The target was an antibiotic biosynthesis monooxygenase from Pseudomonadota, or possibly one domain of it. Its site combined a helical stretch, a short loop and neighbouring strands, with hydrophobic side chains lying among charged and polar ones.

Target sequence: MAIKFIVAVITAESGHADVVQKTLEAAVPVVRQEPGCLQYELHHDQSKPGRFVMVEQWQDAEALKLHSEAPAFRQLSGVLNGRASLDILDLAKIV

The starting binder was an antibody Fv: VH: EVQLQQSGGELAKPGASVKMSCKSSGYSFQFPNMHWAKQAAGAGLEWIGYIALVYDVIAYNAAFKGKATLAADKSSSTAYMAAAALTSEDSAVYYCARQDGDAMQYWGQGTTLTVSS VL: DVLMTQAPLTLPVSLGDQASISCRSSQAVVDSAGDTLLEWYLQKPGQSPALLIYKVSNRYSGVPDRFSGSGSGTDFTLKISRVEAEDLGVYYCFQNLKTPKTFGGGTKLEIK

A model of the two together, with the target as the first chain:
């Protein structure tokens, strides 16, 4: 069971930063209660208005699968699609 | 509007492999789950599996594990399904479907696979 | 696996009739938010499947209001208040909660 280390960079399209931020904020407490969620922390890039970073750790690949099917993710996916771009870093911990 | 364009029909010999594609047009190909389904002639729909694109998580129907392999290329907005060790029982129309949130809202036109006997 | 059982297998109707299609799941398909992930699809002759209903009773955009979904627990129903020629085809229920996701066997709506 290998911990999944994820960094998600979410960049809101012009005019959508407020709705993107509110949607991400609303997801945080719900996602933190999901099975196998070890870390789910939302950040704003101070140098780029409308760019957000979610720092995530998941117990294993099964936890990620369950998250991808969970109500919080379906809500995120439905609202952010067409309003934000996403860049996922699937990380291997070095130290 | 999102549209899914599937690759053209395939004629294959028993034991061969094929790889079919499903190209998504329209907005962002980063959030959806991409599903695949099989429909043999005169039969119902059978779910093969999906890719959750955000995390590249793949889930299969056990009946298709080892038969089907799912992949996606986000840069070209294209999902792929490969099928190996083909038999006549693999002859079917294969559909891709895109789920942007709650359900599979967008479906491809289908790719017909014919495996000679 | 969640078994999805549809009835009837074939439903002959006259245009203008009400039609009712049953779907039963072998277990509840309720997510952690309390939503039931039960969907209905129509496959018209020679076409790809198309979404009609999601979460039991929500009509997808562009679906006529003569289509309605209902049910709870493991018993679900799709109703068409006045069947039109364009409604003919095969109807599938689908559960989208548990892997493997599963379709019902289909119900063919056809003219008497």
């Amino acid at each position: 069971m290998a911990i999944k280390f994820i960094v998600a960079v979410i960049t809101a399209e012009s005019g959508h930063a407020d709705v993107v931020q509110k949607t991400l904020e609303a997801a945080v407490p719900v996602v933190r209660q999901e099975p196998g969620c070890l870390q789910y922390e939302l950040h704003h890039d101070q140098s780029k208005p409308g760019r957000f970073v979610m720092v995530e750790q998941w117990q294993d690949a099964e936890a990620l699968k369950l998250h991808s099917e969970a109500p919080a993710f379906r809500q995120l996916s439905g609202v952010l699609n067409g309003r934000a771009s996403l860049d996922i870093l699937d990380l291997a911990k070095i130290v | 509007e999102v549209q899914l364009q599937q690759s053209g029909g395939e004629l294959a010999k028993p034991g061969a492999s094929v790889k079919m594609s499903c190209k998504s047009s329209g907005y962002s190909f980063q959030f959806p789950n991409m599903h695949w389904a099989k429909q043999a002639a005169g039969a119902g729909l059978e779910w093969i599996g999906y890719i959750a694109l955000v995390y590249d998580v793949i889930a299969y129907n056990a009946a298709f594990k080892g038969k089907a392999t799912l992949a996606a290329d986000k840069s070209s907005s294209t999902a792929y399904m490969a099928a190996a060790a083909l038999t006549s029982e693999d002859s079917a129309v294969y559909y891709c479907a895109r789920q942007d949130g709650d359900a599979m809202q967008y479906w491809g036109q289908g790719t017909t696979l014919t495996v000679s006997s | 696996d969640v078994l999805m059982t549809q009835a009837p297998l074939t439903l002959p109707v006259s245009l203008g009739d009400q039609a009712s299609i049953s779907c039963r799941s072998s277990q509840a398909v309720v997510d952690s938010a309390g939503d039931t992930l039960l969907e209905w699809y129509l496959q018209k002759p020679g076409q790809s499947p198309a979404l009609l209903i999601y979460k039991v009773s929500n009509r997808y955009s562009g679906v006529p209001d003569r289509f309605s979904g209902s049910g709870s627990g493991t018993d679900f129903t799709l109703k068409i208040s006045r069947v039109e020629a364009e409604d003919l085809g095969v109807y599938y229920c689908f559960q989208n909660l548990k892997t493997p996701k599963t379709f019902g066997g289909g119900t063919k709506l056809e003219i008497k």

Computation, not experiment, supplied every structure and decided whether a change strengthened, weakened or maintained binding. H: and L: mark the binder's heavy and light chains, unprefixed residues are the target's, and numbering is sequential along each chain. Each variant was built on, and compared with, the incumbent, the best design up to that point.

The first variant paired H:N33→W in CDR-H1 with L:K98→Q in CDR-L3. The asparagine had only grazed S68, and the lysine had no stable contact. The result was a predicted gain, and both swaps entered the incumbent. H:W33 lay against S68, F73, R74 and S77, while L:Q98 stayed off the target and H:D102 lost its salt bridge to R74. The broad indole probably covered surface that asparagine could not reach, though neither swap was tested alone.

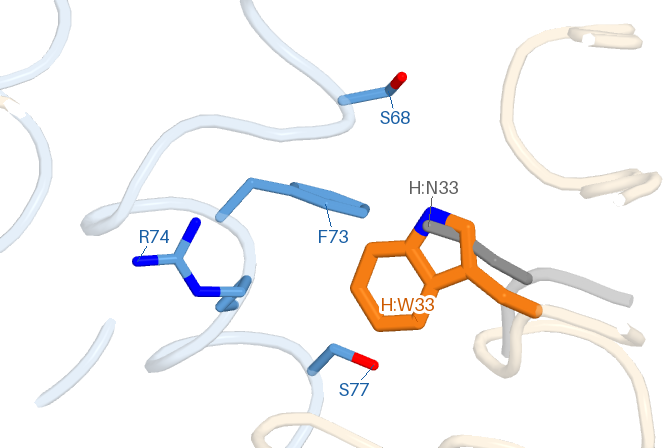
H:N33→W beside S68, F73, R74 and S77, with the old side chain gray, the new one orange and target residues blue. Dashes in these pictures mark polar contacts in a single prediction; the text counts only contacts that most of the models share.

H:A52→N changed a CDR-H2 alanine that had no lasting hold on the target. It was predicted to be helpful and was carried forward. The asparagine only brushed S68 and F73, too little to explain the gain with confidence.

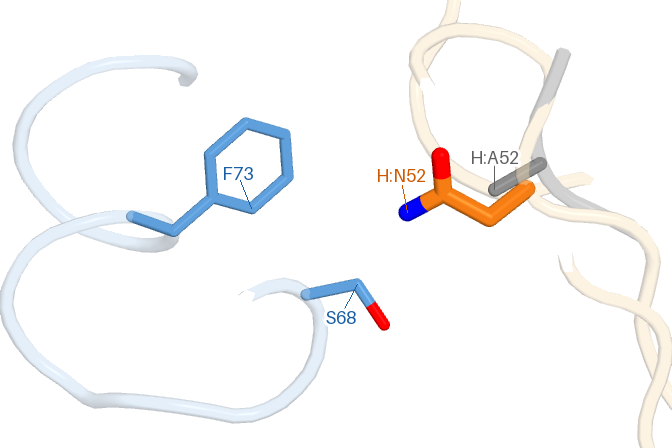
H:A52→N with S68 and F73.

H:N52→A took away that light contact and came with L:Q98→H, at a position clear of the target. A large predicted loss followed. Neither new residue engaged the target. Undoing the previous gain presumably contributed, but the contacts did not account for so steep a drop.

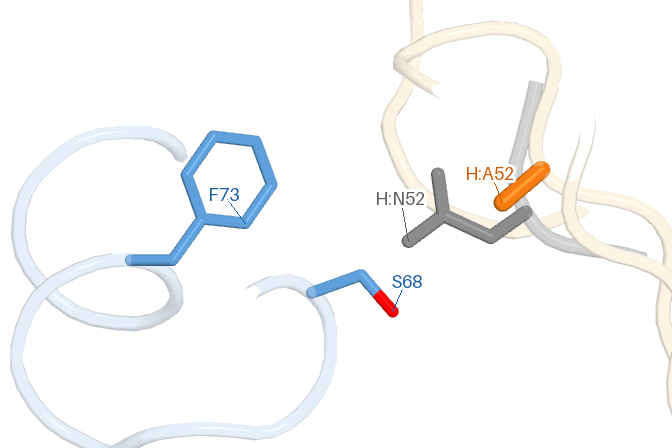
H:N52→A near S68 and F73.

H:Y50→A removed a CDR-H2 tyrosine that both packed against E69 and hydrogen-bonded to it. This was predicted to be very harmful. The binder could no longer be placed reliably, suggesting that the ring and its hydroxyl helped anchor it at the glutamate.

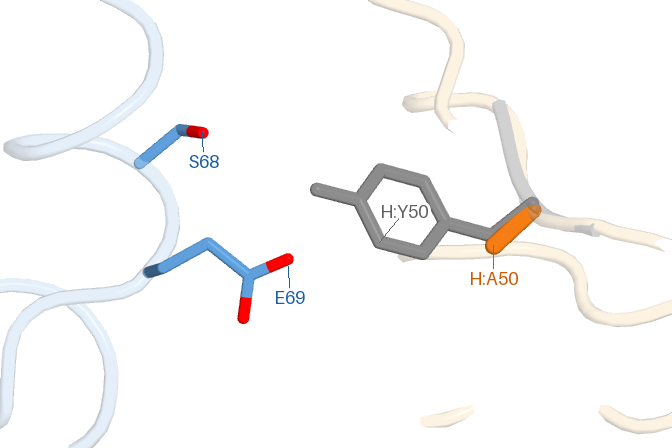
H:Y50→A, overlaid on the earlier pose, with S68 and E69.

H:Y55→I in CDR-H2 was combined with H:D102→W in CDR-H3. The tyrosine had hydrogen-bonded to E56 and H67 and packed against them, L64 and F73, whereas the aspartate only skimmed R74. The pair brought a large predicted loss, with no trustworthy pose. Isoleucine could not supply those hydrogen bonds, although the bulky tryptophan may also have interfered.

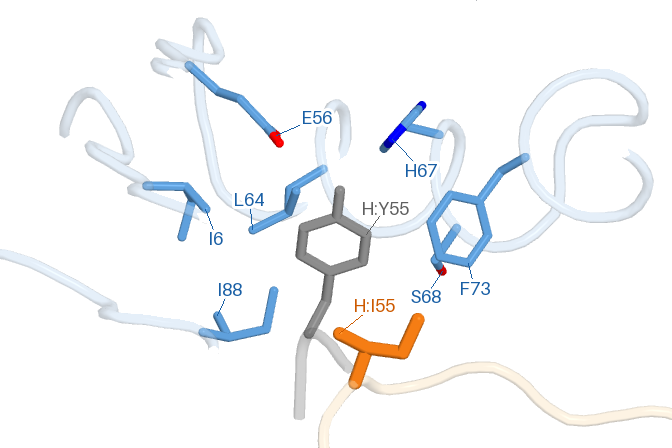
H:Y55→I among I6, E56, L64, H67, S68, F73 and I88.

H:W33→I and H:N52→A replaced the indole resting on F73, R74 and S77 and the asparagine close to S68 and F73. Together they were predicted to be very harmful. The binding pose became uncertain, plausibly because two side chains facing the same patch had shrunk at once.

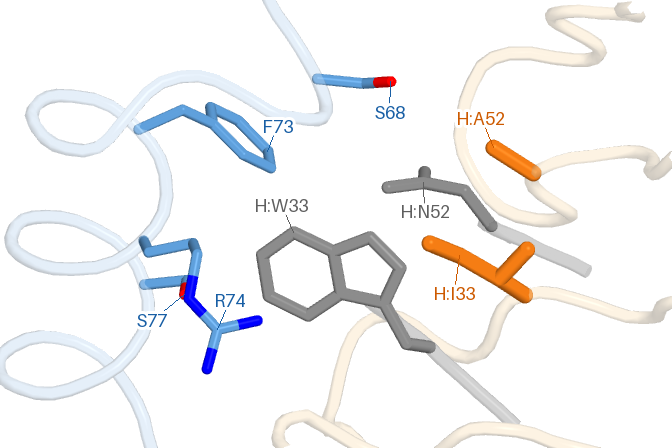
H:W33→I and H:N52→A with S68, F73, R74 and S77.

H:Y50→S put a small hydroxyl side chain in place of the tyrosine bonded to E69. The outcome was a predicted loss. Serine scarcely reached E69, so the hydroxyl seemed to need the length and packing surface of the ring behind it.

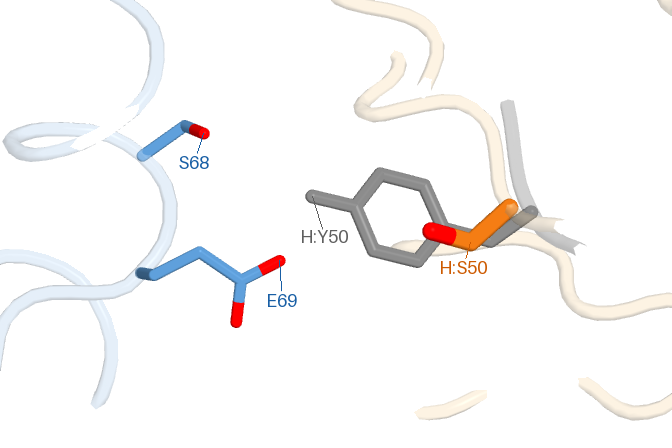
H:Y50→S beside S68 and E69.

L:D31→E in CDR-L1 came with L:L97→P in CDR-L3. The aspartate had packed on P71 and formed a salt bridge with R74, and the leucine had grazed E69. The variant was predicted to be harmful. Both new residues kept those contacts, leaving the loss unexplained, though a more flexible acid or a proline-constrained loop might have carried a cost.

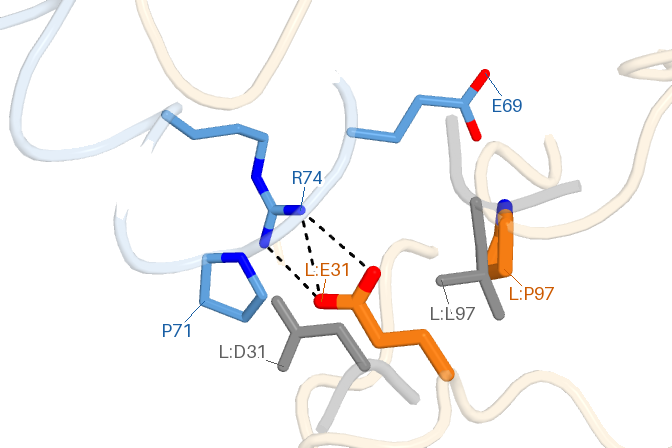
L:D31→E and L:L97→P with E69, P71 and R74.

H:Y50→H and H:N52→G altered the tyrosine on E69 and the asparagine near S68 and F73. They produced a large predicted loss. Histidine kept a hydrogen bond to E69 without the packing, and glycine made no stable contact. The hydrogen bond apparently could not compensate, but the two swaps' shares were unknown.

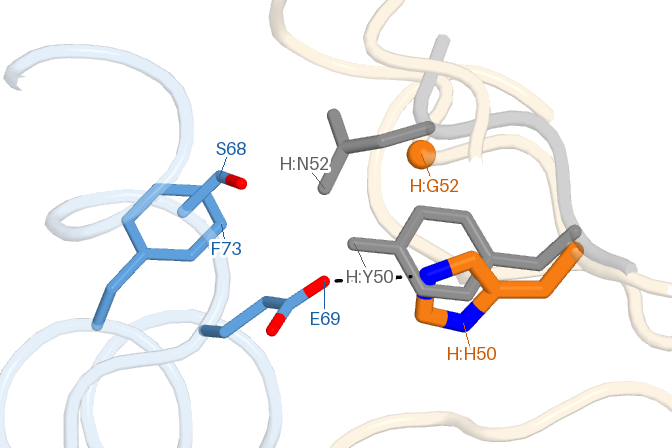
H:Y50→H and H:N52→G with S68, E69 and F73.

H:F29→N in CDR-H1 was paired with L:T99→S in CDR-L3. The phenylalanine had rested on A84, and the threonine had marginal contact with E69. The pair was predicted to be harmless but offered no advance, so the incumbent stayed. Asparagine left A84, and serine still grazed E69. Both positions appeared to contribute little.

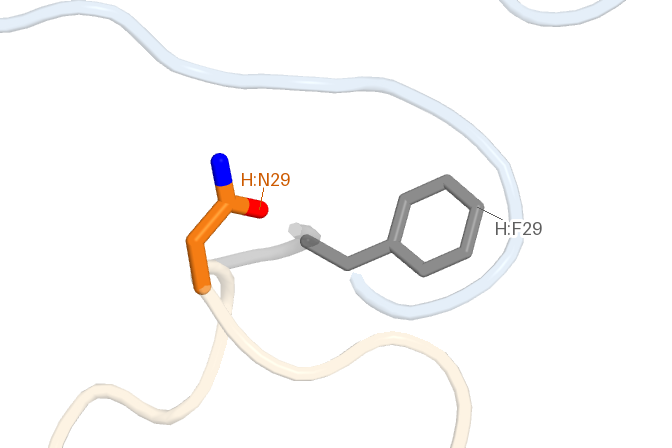
H:F29→N, with the old binder overlaid on the new pose and no target residue near enough to draw.

H:Y55→F deleted only the hydroxyl that bonded to E56 and H67. It came out as a predicted loss. The ring still packed against L64, H67 and F73, and also S68, but both hydrogen bonds were gone. This was good evidence that the pocket favored a polar tip on the aromatic ring.

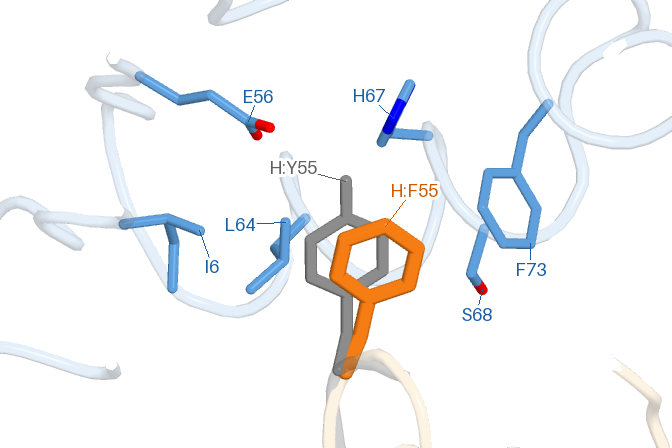
H:Y55→F among I6, E56, L64, H67, S68 and F73.

H:F29→N was then tried alone, again replacing the ring on A84. There was essentially no predicted change, and the swap was not kept. The asparagine had no stable contact, which suggested that this packing was dispensable.

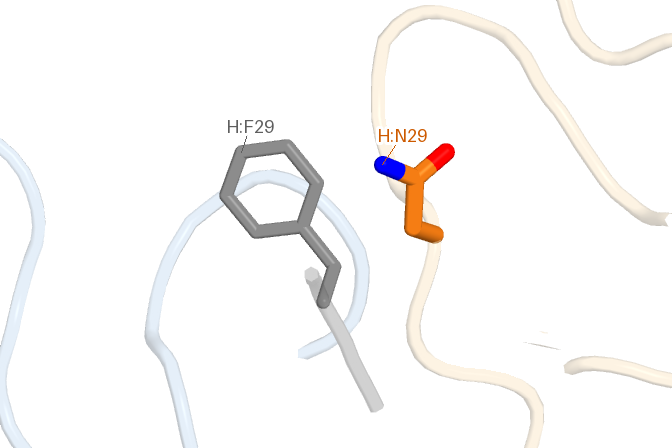
H:F29→N alone, with the old binder laid onto the new pose and no target residue in drawing range.

H:W33→M was joined by H:V54→I in CDR-H2. The tryptophan had covered F73, R74 and S77, and the valine had sat against F73, L86 and I88. The combination was predicted to be harmful. Isoleucine kept the valine's partners, whereas methionine only skimmed S68 and E69, making the missing indole the likelier cause.

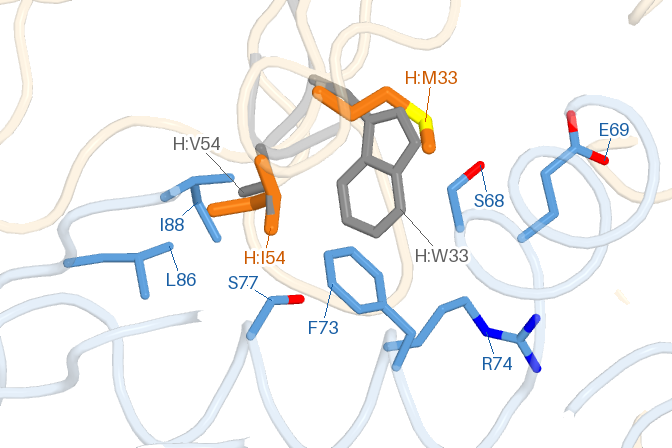
H:V54→I and H:W33→M with S68, E69, F73, R74, S77, L86 and I88.

H:D100→M changed a CDR-H3 aspartate that hydrogen-bonded and packed with N81 and had backbone hydrogen bonds involving S77 and G78. The swap was predicted to be harmless, and the incumbent stood. Methionine retained only packing on N81. The lost bonds may have been worth little, as is common where water competes for polar groups.

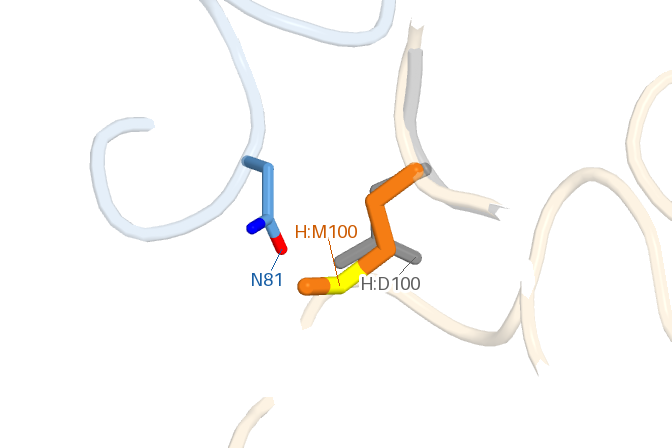
H:D100→M beside N81.

H:Y55→M substituted a flexible chain for the tyrosine held among E56, L64, H67 and F73. The predicted loss was large, and no dependable pose emerged. Methionine lacked both ring and hydroxyl and fared worse than phenylalanine, implying that each feature mattered.

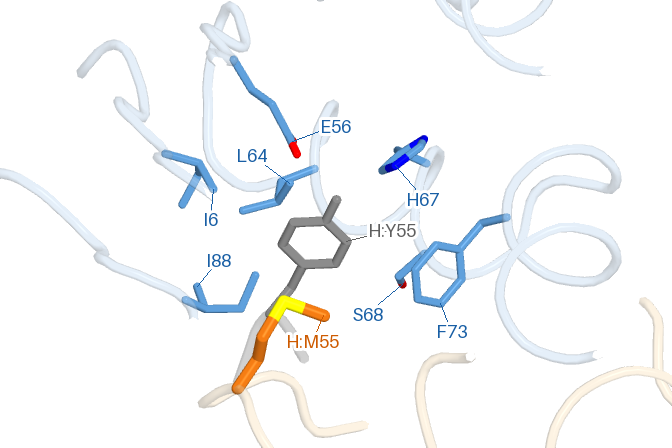
H:Y55→M, overlaid on the earlier pose, with I6, E56, L64, H67, S68, F73 and I88.

H:D102→G and L:L37→P changed two neighbours of R74, the aspartate that grazed it and a CDR-L1 leucine that packed on it. They were predicted to be very harmful. The complex could not be modelled with confidence. Glycine and proline may have disturbed the loop shapes as well as stripping contacts from the arginine.

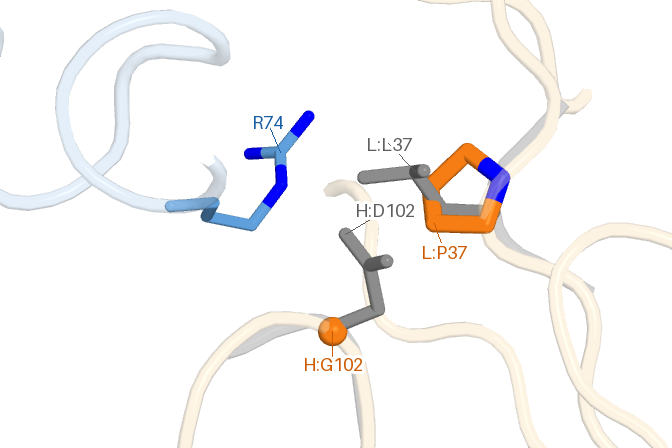
H:D102→G and L:L37→P, overlaid on the earlier pose, with R74.

H:V54→F enlarged the valine on F73, L86 and I88, while H:M104→I changed a CDR-H3 residue with no stable target contact. This gave a predicted gain, and both swaps joined the incumbent. Phenylalanine kept all those partners and reached A8, and H:I104 stayed off the target. Nearby, H:Y55 gained packing on I88, and the salt bridge from H:D102 to R74 returned. Better filling of the hydrophobic patch was a likely reason, though an indirect effect of H:I104 remained possible.

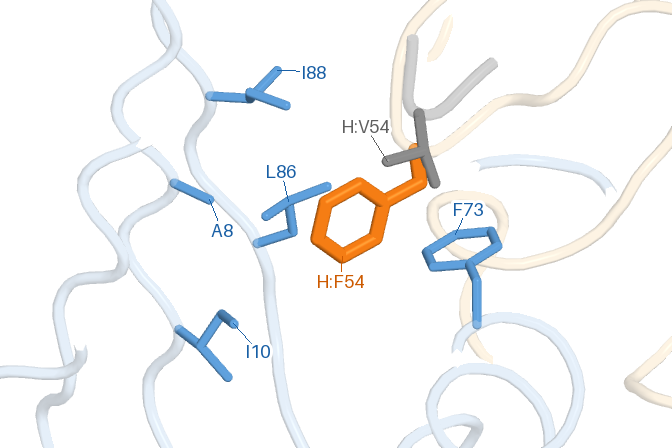
H:V54→F with A8, I10, F73, L86 and I88.

H:W33→M was combined with H:F54→V. The tryptophan had packed on F73, R74 and S77 and now also hydrogen-bonded to the S68 backbone, while the phenylalanine lay on A8, F73, L86 and I88. A predicted loss resulted. Methionine again only brushed S68 and E69, and valine fell short of A8, consistent with both positions preferring large aromatic side chains.

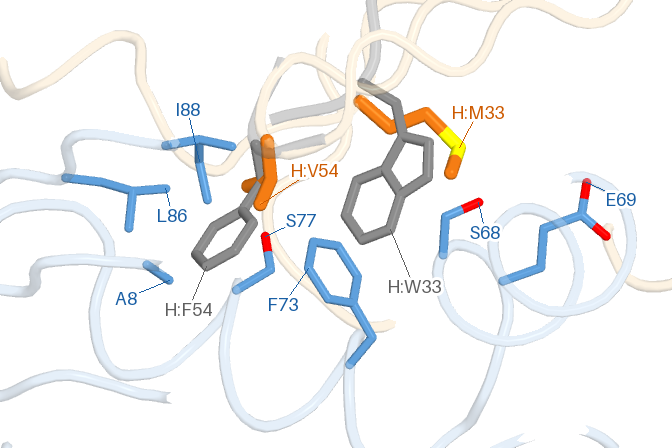
H:F54→V and H:W33→M with A8, S68, E69, F73, S77, L86 and I88.

The best design overall carried H:N33→W, H:A52→N, H:V54→F, H:M104→I and L:K98→Q. It showed a large predicted gain over the start and a confidently modelled interface.

Final sequence: VH: EVQLQQSGGELAKPGASVKMSCKSSGYSFQFPWMHWAKQAAGAGLEWIGYINLFYDVIAYNAAFKGKATLAADKSSSTAYMAAAALTSEDSAVYYCARQDGDAIQYWGQGTTLTVSS VL: DVLMTQAPLTLPVSLGDQASISCRSSQAVVDSAGDTLLEWYLQKPGQSPALLIYKVSNRYSGVPDRFSGSGSGTDFTLKISRVEAEDLGVYYCFQNLQTPKTFGGGTKLEIK

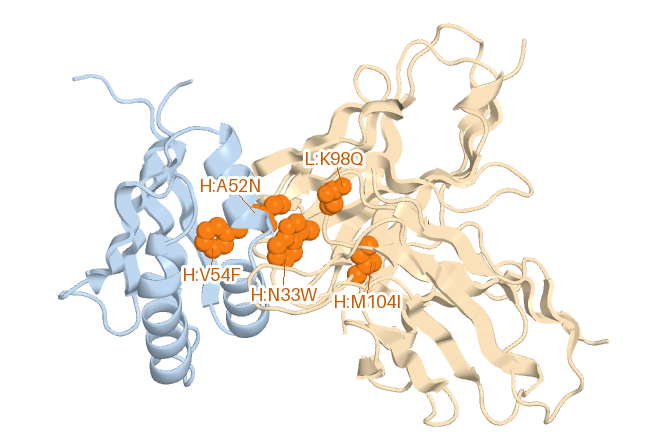
The whole final complex, with the target pale blue, the binder pale orange and side chains that differ from the start as orange spheres.

The predictions favored a cluster of aromatic side chains on and around F73. The best-supported needs were tyrosine at H:55, packing in the pocket and bonding to E56 and H67, and tyrosine at H:50, long enough to both pack against and bond to E69. Tryptophan at H:33 over F73, R74 and S77 and phenylalanine at H:54 against A8, F73, L86 and I88 were also favored, though only tested in paired swaps. Asparagine was preferred to alanine at H:52 despite its sparse contacts.

Around this core, the best model matched charges, with H:D102 and L:D31 on R74 and L:K101 on E69, although no variant isolated their value. H:29, H:100 and L:99 tolerated the swaps tried. The predictions argued against shrinking the aromatic residues or removing the tyrosine hydroxyl at H:55, and, less certainly, against introducing glycine or proline into the contacting loops.